Designing an antibody Fv against a Pantoea CdiI immunity protein

The starting design was an antibody Fv whose heavy and light chain loops sat against helices and connecting loops of a CdiI immunity protein domain-containing protein from Pantoea. All structures and effects on binding described here were computed, and none was measured.

Target sequence: MQKFHFLDQLIFGYFNQDADIINDGEDTIEGIVRLFKKSAPDWMLNDLVEEVDDFISAYDGNVEKEFRKRYGFDFAPELWETTAHEFLMTVRQISSEK

Starting design: VH: QVQLVQSGAEVKKPGSSVKVSCKASGGTLSYSYISWVRQAPGQGLEWMGWININYGDTNYAQKFQGRVIITADESSNTAYMELNSLKSEDTAVYYCAKNDLVRRGEGKYQYSSYFGIWGQGTMVTVSS VL: DIVLTQTPLSLPVSLGDQASISCRSSQSLLDFFGFNYLHWYLQKPGQSPKLLIYKTSNRASGVPDRFSGSGSGTDFTLKISRVEAEDLGVYFCSQRDYRALFTFGAGTKLELK

Residues are numbered sequentially along each chain, and those not marked heavy or light belong to the target. Target F73 was surrounded by heavy Y33, W50, N99 and Y111 and by light R96, A100 and F102. The heavy CDR3 loop reached both the Y14 to Q17 stretch and the hydrophobic pair L79 and W80. Salt bridges joined heavy D57 to R68, light K55 to D18, and light R96 to D74. This design was the first template, and a variant replaced the template only if it was predicted to bind better.

Heavy Y31F with heavy K108N was predicted to leave binding about the same. Heavy F31 lay against E78 and L79 as the tyrosine had, suggesting that the hydroxyl was dispensable. Heavy N108 stayed on W80 and added a hydrogen bond to the D27 backbone, without evident net benefit.

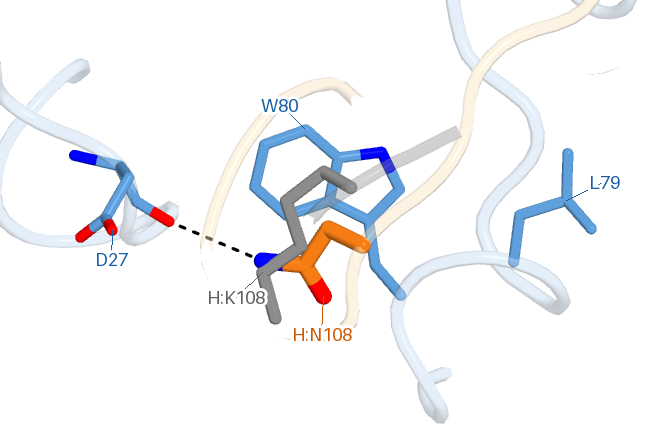
Heavy K108N is shown with the old side chain in gray, the new one in orange, and target D27, L79 and W80 in blue. The close-ups each come from a single predicted structure, whose polar contacts are dashed; the discussion ignores those that don't recur across predictions.

Light F32K with light R96N was predicted to diminish binding. Light K32 traded contact with Q9 for a hydrogen bond to H5, while light N96 lost both F73 and the salt bridge to D74. Asparagine lacks the reach and charge of arginine, a plausible cause, although either substitution could have contributed.

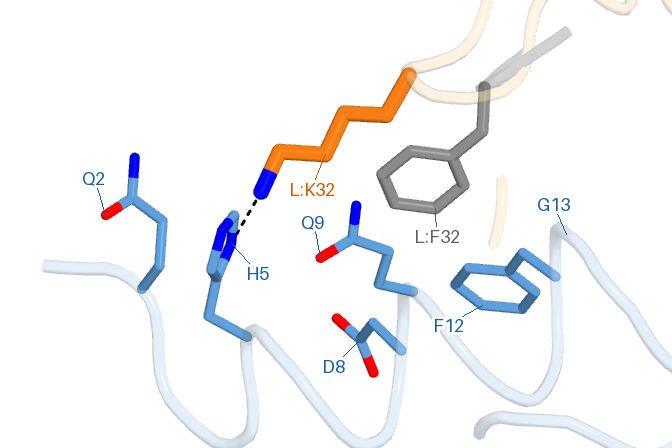
Light F32K is shown near target H5, Q9 and F12.

Pairing heavy Y55V with light R96P also diminished predicted binding. The smaller heavy V55 still touched R68 but no longer reached E78, and light P96 made no lasting contact. Both variants lacking light R96 had thus fared worse, which suggested a role for it without isolating one.

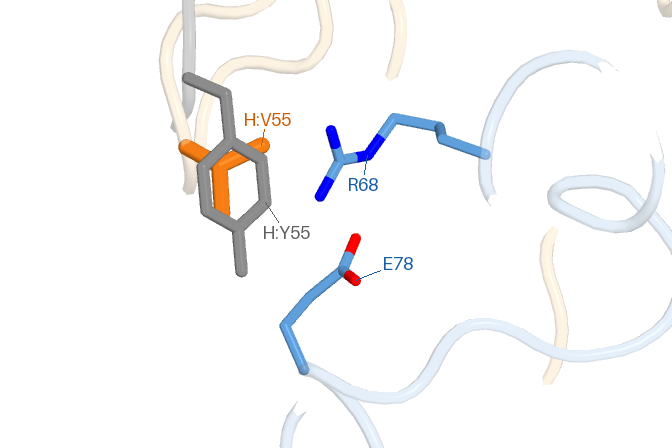
Heavy Y55V is shown beside target R68 and E78.

The adjacent substitutions heavy R104S and G105R were predicted to diminish binding. Heavy R104 had rested on F15 and W80 and hydrogen-bonded to the backbone from Y14 to N16, whereas serine only grazed Q17. Heavy R105 scarcely reached D20, so the vacated surface was probably left uncovered.

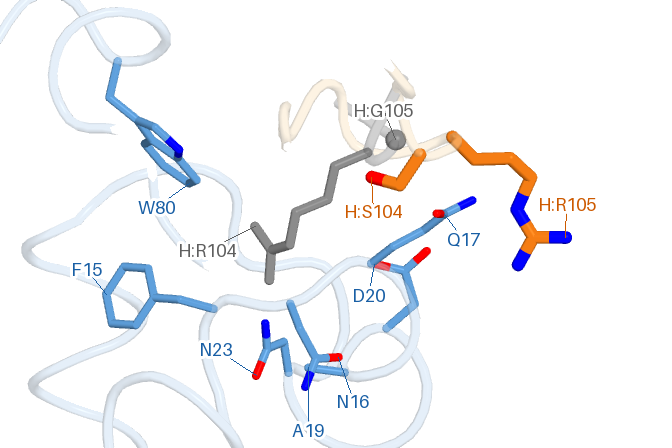
Heavy R104S and G105R are shown with target F15, Q17, D20 and W80.

Predicted binding changed little with heavy Q110I and Y111F. Heavy I110 stayed against N16 and Q17 but gave up hydrogen bonds to the Q17, F73 and D74 backbone. Heavy F111 kept F73 and L79 while losing A76 and the bond to E78. These polar contacts may have barely repaid the cost of displacing water.

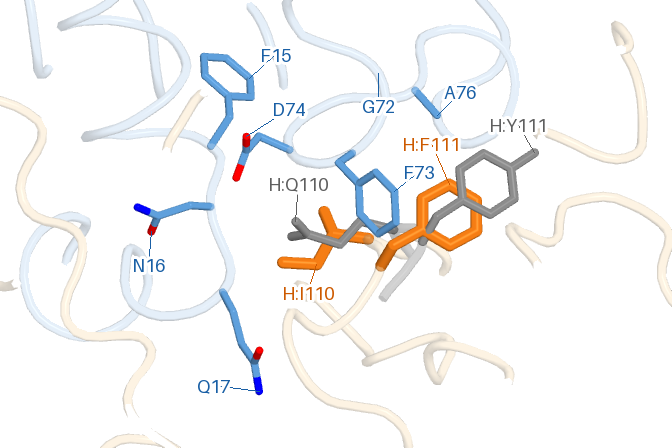
Heavy Q110I and Y111F are shown among target N16, Q17, F73 and D74.

A variant carrying heavy G105E and light F33Y was predicted to diminish binding. Heavy E105 placed a negative charge near D27, where repulsion was likely. Light Y33 shifted from F12 to Y14 and I22, hydrogen-bonding to Y14, and heavy Y111 lost A76 and E78, so charge was not the only possible cause.

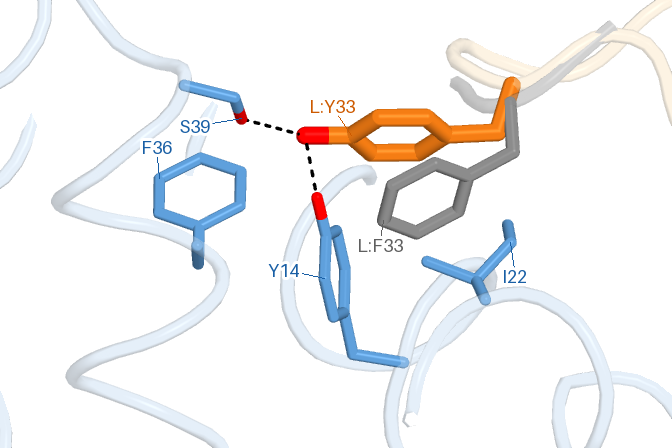
Light F33Y is shown near target Y14 and I22, with the old binder superimposed on the new pose.

Light Y37F alone had no appreciable effect on predicted binding. The tyrosine had only brushed N16, and the phenylalanine settled against Q17. Elsewhere, gains and losses seemed to cancel, as light F33 reached Y14 while heavy R104 loosened its hold on Y14 and F15.

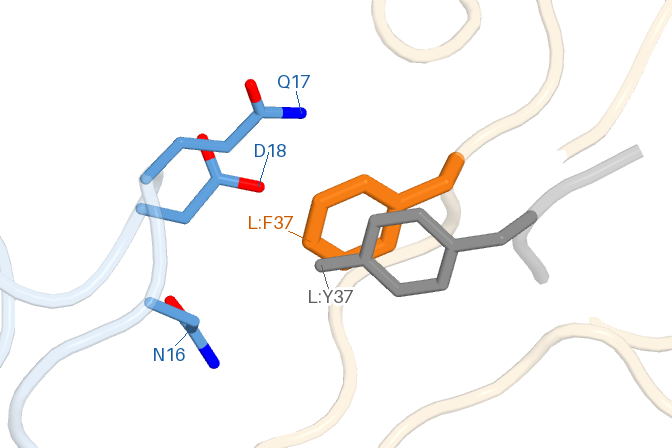
Light Y37F is shown beside target N16, Q17 and D18.

Heavy Y31I with heavy Y55R was predicted to diminish binding sharply. The tyrosines had together covered R68, E78 and L79. Losing both rings and bringing a positive charge toward R68 may have been responsible, but the variant could not be placed reliably on the target.

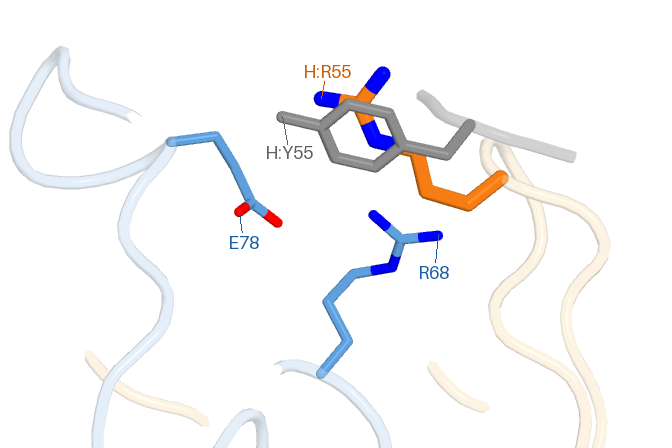
Heavy Y55R is shown with target R68 and E78.

Heavy Q110N alone was predicted to boost binding. Glutamine had hydrogen-bonded to the backbone of Q17, F73 and D74. Asparagine, one methylene shorter, bonded to the backbone of F15, N16 and D74 and to the W80 side chain. Next door, the heavy Y109 backbone gained bonds to L79 and W80. The shorter amide apparently matched this site better and let the loop settle. This variant became the template.

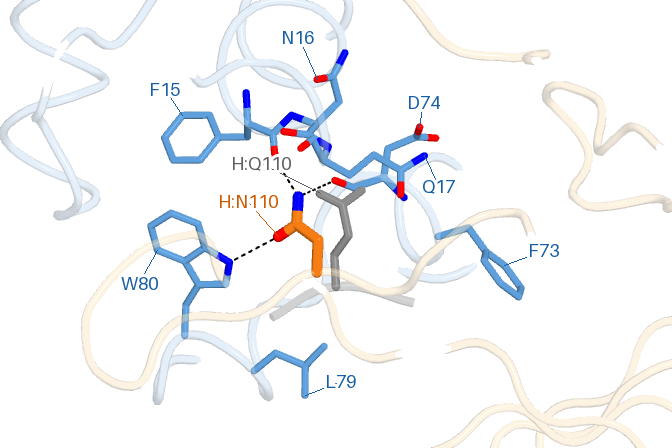
Heavy Q110N is shown among target F15, N16, D74 and W80.

Heavy R104V with light A100P was predicted to boost binding further. Heavy V104 gave up the arginine's bonds to the F15 and N16 backbone but kept Q17 and W80 and added A19. Nonpolar coverage, which serine had not supplied, therefore seemed sufficient here. Light P100 stayed on F73 and may have stiffened its loop, while the heavy E106 backbone gained a bond to D27. Neither substitution could be credited alone, and both entered the template.

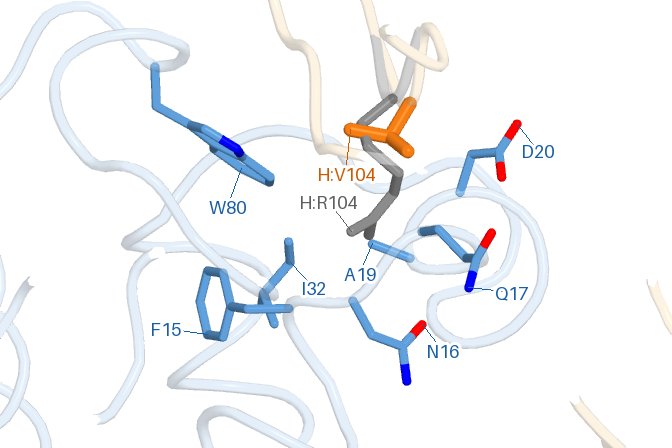
Heavy R104V is shown against target Q17, A19 and W80.

With heavy G105H, predicted binding was greatly diminished. Histidine pressed against D27, which glycine had hardly touched, but the heavy E106 backbone lost its bond to D27 and heavy Y109 lost its backbone pairing with L79. New contacts by heavy N110 and Y111 did not compensate. The loop probably needed glycine's small size or flexibility, consistent with the earlier arginine and glutamate variants.

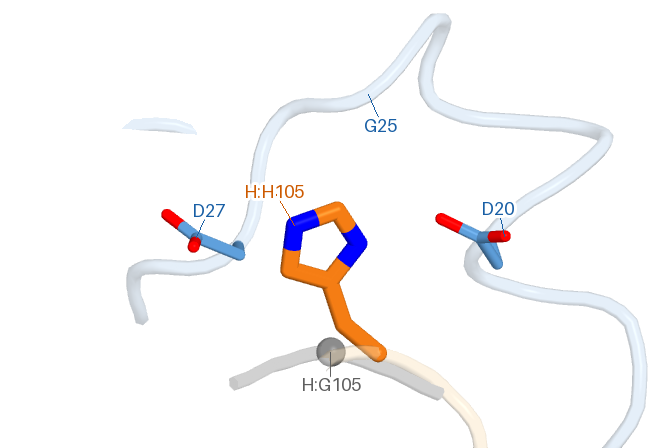
Heavy G105H is shown near target D20, G25 and D27.

Combining heavy Y109G with light P100T was predicted to diminish binding. Heavy G109 preserved the backbone hydrogen bonds but had no ring to lay on L79, and light T100 fell away from F73. Either loss of hydrophobic contact could have accounted for the result.

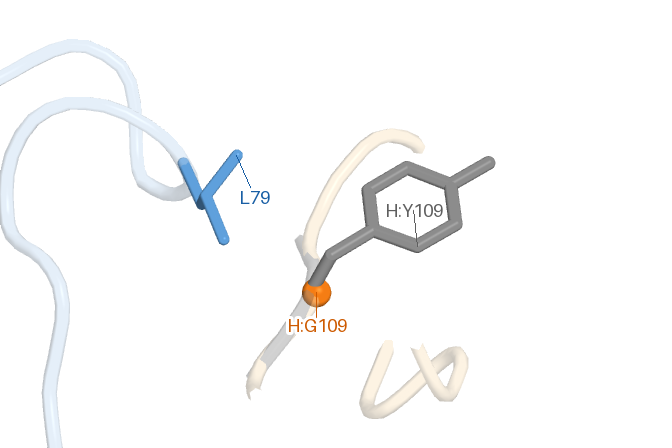
Heavy Y109G is shown beside target L79.

Combining heavy N54S with heavy S113D was predicted to boost binding. Heavy position 54 had no persistent contact before or after. Heavy D113 kept the serine's backbone and side-chain bonds to Q17 and also reached F73. Heavy Y55 gained a bond to E78, although heavy Y31 left L79 and light P100 left F73. The contacts pointed toward the aspartate, but heavy S54 might have helped by repositioning its neighbor. The template took on both substitutions.

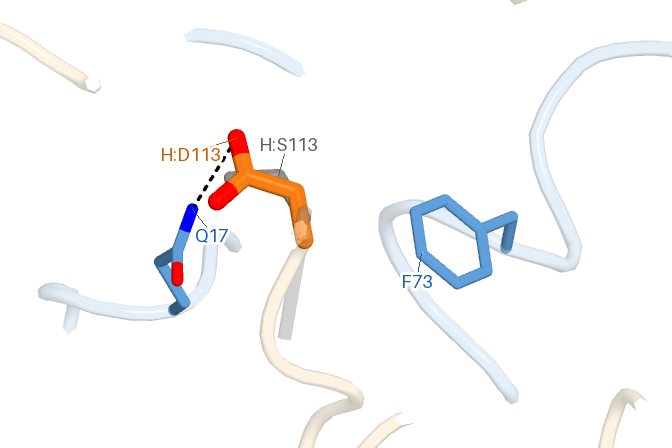
Heavy S113D is shown with target Q17 and F73.

Heavy K108R with heavy D113L was predicted to diminish binding severely. Heavy R108 kept W80 and bonded to the D27 backbone, much as the tolerated asparagine had. Suspicion therefore fell on heavy L113, which lost F73 and could not make the side-chain bond to Q17 shared by serine and aspartate. The backbone pairing of heavy Y109 with L79 also disappeared.

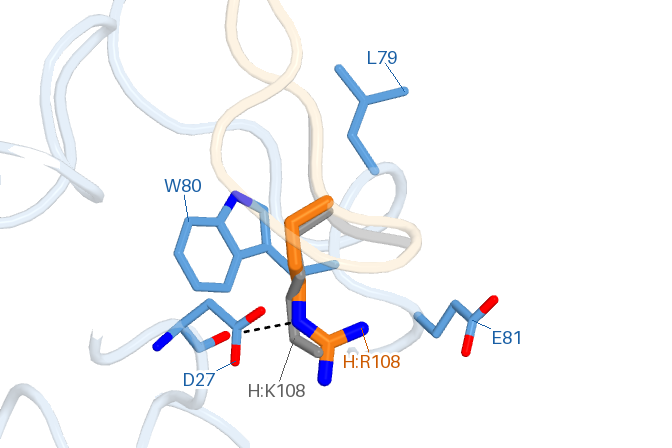
Heavy K108R is shown near target D27, L79, W80 and E81.

Introducing heavy Y33E and V104M strongly diminished predicted binding. No dependable model of the complex emerged, so any explanation was tentative. Glutamate replaced a ring against F73 with a charge, and methionine may have fitted poorly where valine had met Q17, A19 and W80.

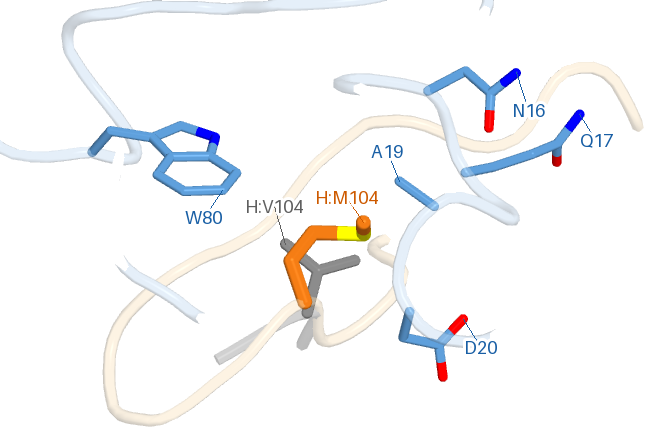
Heavy V104M is shown with target Q17, A19 and W80.

Heavy D57N left predicted binding essentially unchanged. The neutral amide lost the salt bridge to R68, while F73 lost contact with heavy W50 and regained light P100. This salt bridge appeared to contribute little, though the template kept its aspartate.

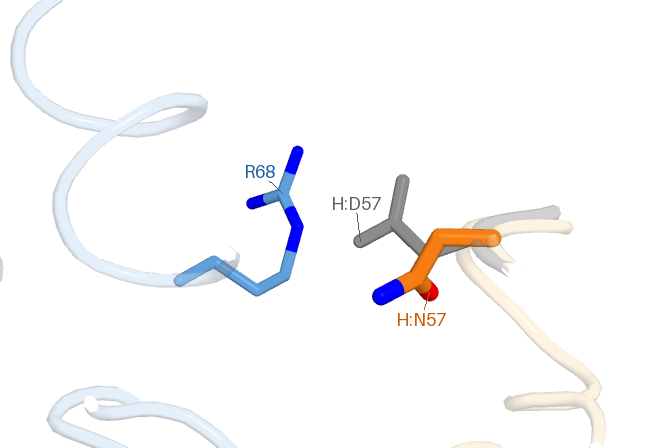
Heavy D57N is shown beside target R68.

Light Y37F with light F102E was predicted to diminish binding greatly. Light E102 lost contact with F73, a poor partner for a carboxylate. Light Y37F had been harmless earlier, but in this template the tyrosine lay against Q17 and D18 and hydrogen-bonded to D18, whereas phenylalanine only skimmed F12 and N16. Both substitutions may therefore have carried a cost.

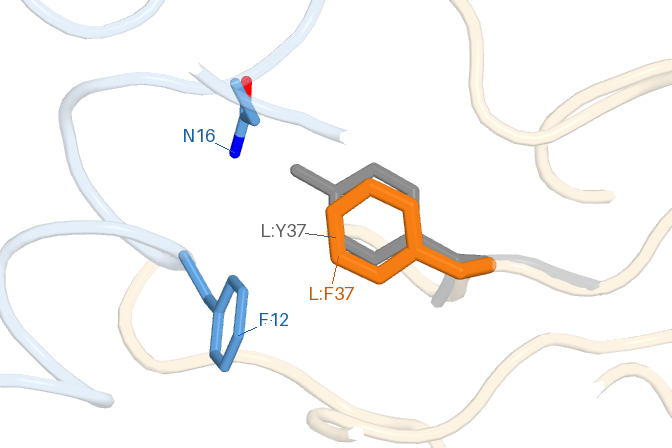
Light Y37F is shown near target F12 and N16, with the old binder superimposed on the new pose.

Heavy L101P with light F102L was likewise predicted to diminish binding sharply. Heavy position 101 remained at the fringe of L79, while light L102 failed to reach F73, which also lost heavy N99. The missing aromatic ring was a likely cause, although proline could also have distorted the heavy CDR3 loop.

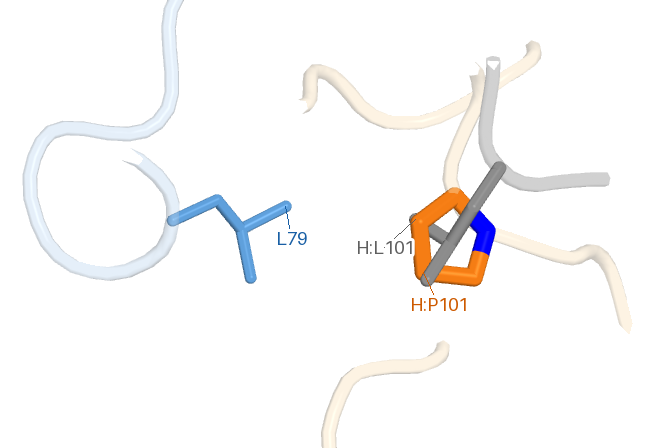
Heavy L101P is shown beside target L79.

The best design overall carried heavy N54S, R104V, Q110N and S113D together with light A100P. It was predicted to bind far better than the starting design, and its interface was modeled with confidence.

Final design: VH: QVQLVQSGAEVKKPGSSVKVSCKASGGTLSYSYISWVRQAPGQGLEWMGWINISYGDTNYAQKFQGRVIITADESSNTAYMELNSLKSEDTAVYYCAKNDLVRVGEGKYNYSDYFGIWGQGTMVTVSS VL: DIVLTQTPLSLPVSLGDQASISCRSSQSLLDFFGFNYLHWYLQKPGQSPKLLIYKTSNRASGVPDRFSGSGSGTDFTLKISRVEAEDLGVYFCSQRDYRPLFTFGAGTKLELK

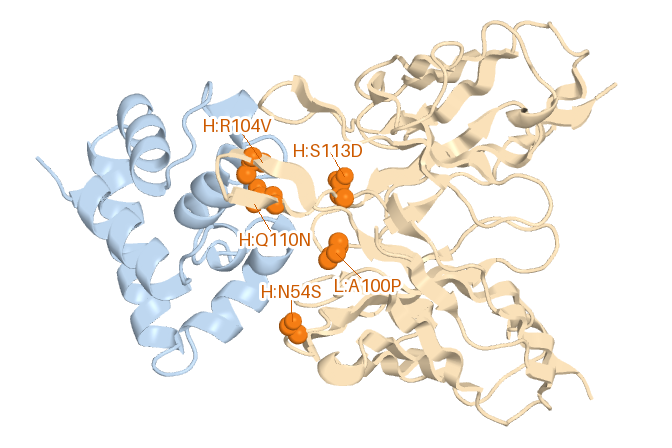
The whole final complex is shown with the target in pale blue, the binder in pale orange, and side chains that differ from the start as orange spheres.

The predictions favored a largely aromatic enclosure for target F73, built from heavy Y33, W50 and Y111 and light F102, with light R96 alongside to pair with D74. In heavy CDR3 they favored a short amide at 110, the only gain traced to a single substitution, and glycine at 105. Paired substitutions also supported a compact hydrophobic residue at heavy 104, a ring on L79 at heavy 109, and a small hydrogen-bonding partner for Q17 at heavy 113. Tyrosines at heavy 55 and light 37 supplied hydrogen bonds to E78 and D18.

The changes to avoid, on the same computed evidence, were adding a bulky or charged side chain at heavy 105, replacing the rings around F73 with charged or smaller groups, and removing light R96. An added hydrogen bond at heavy 108 and the salt bridge at heavy 57 seemed to matter little. What the predictions rewarded was covering F73, L79 and W80 with a loop whose backbone could also bond to the target.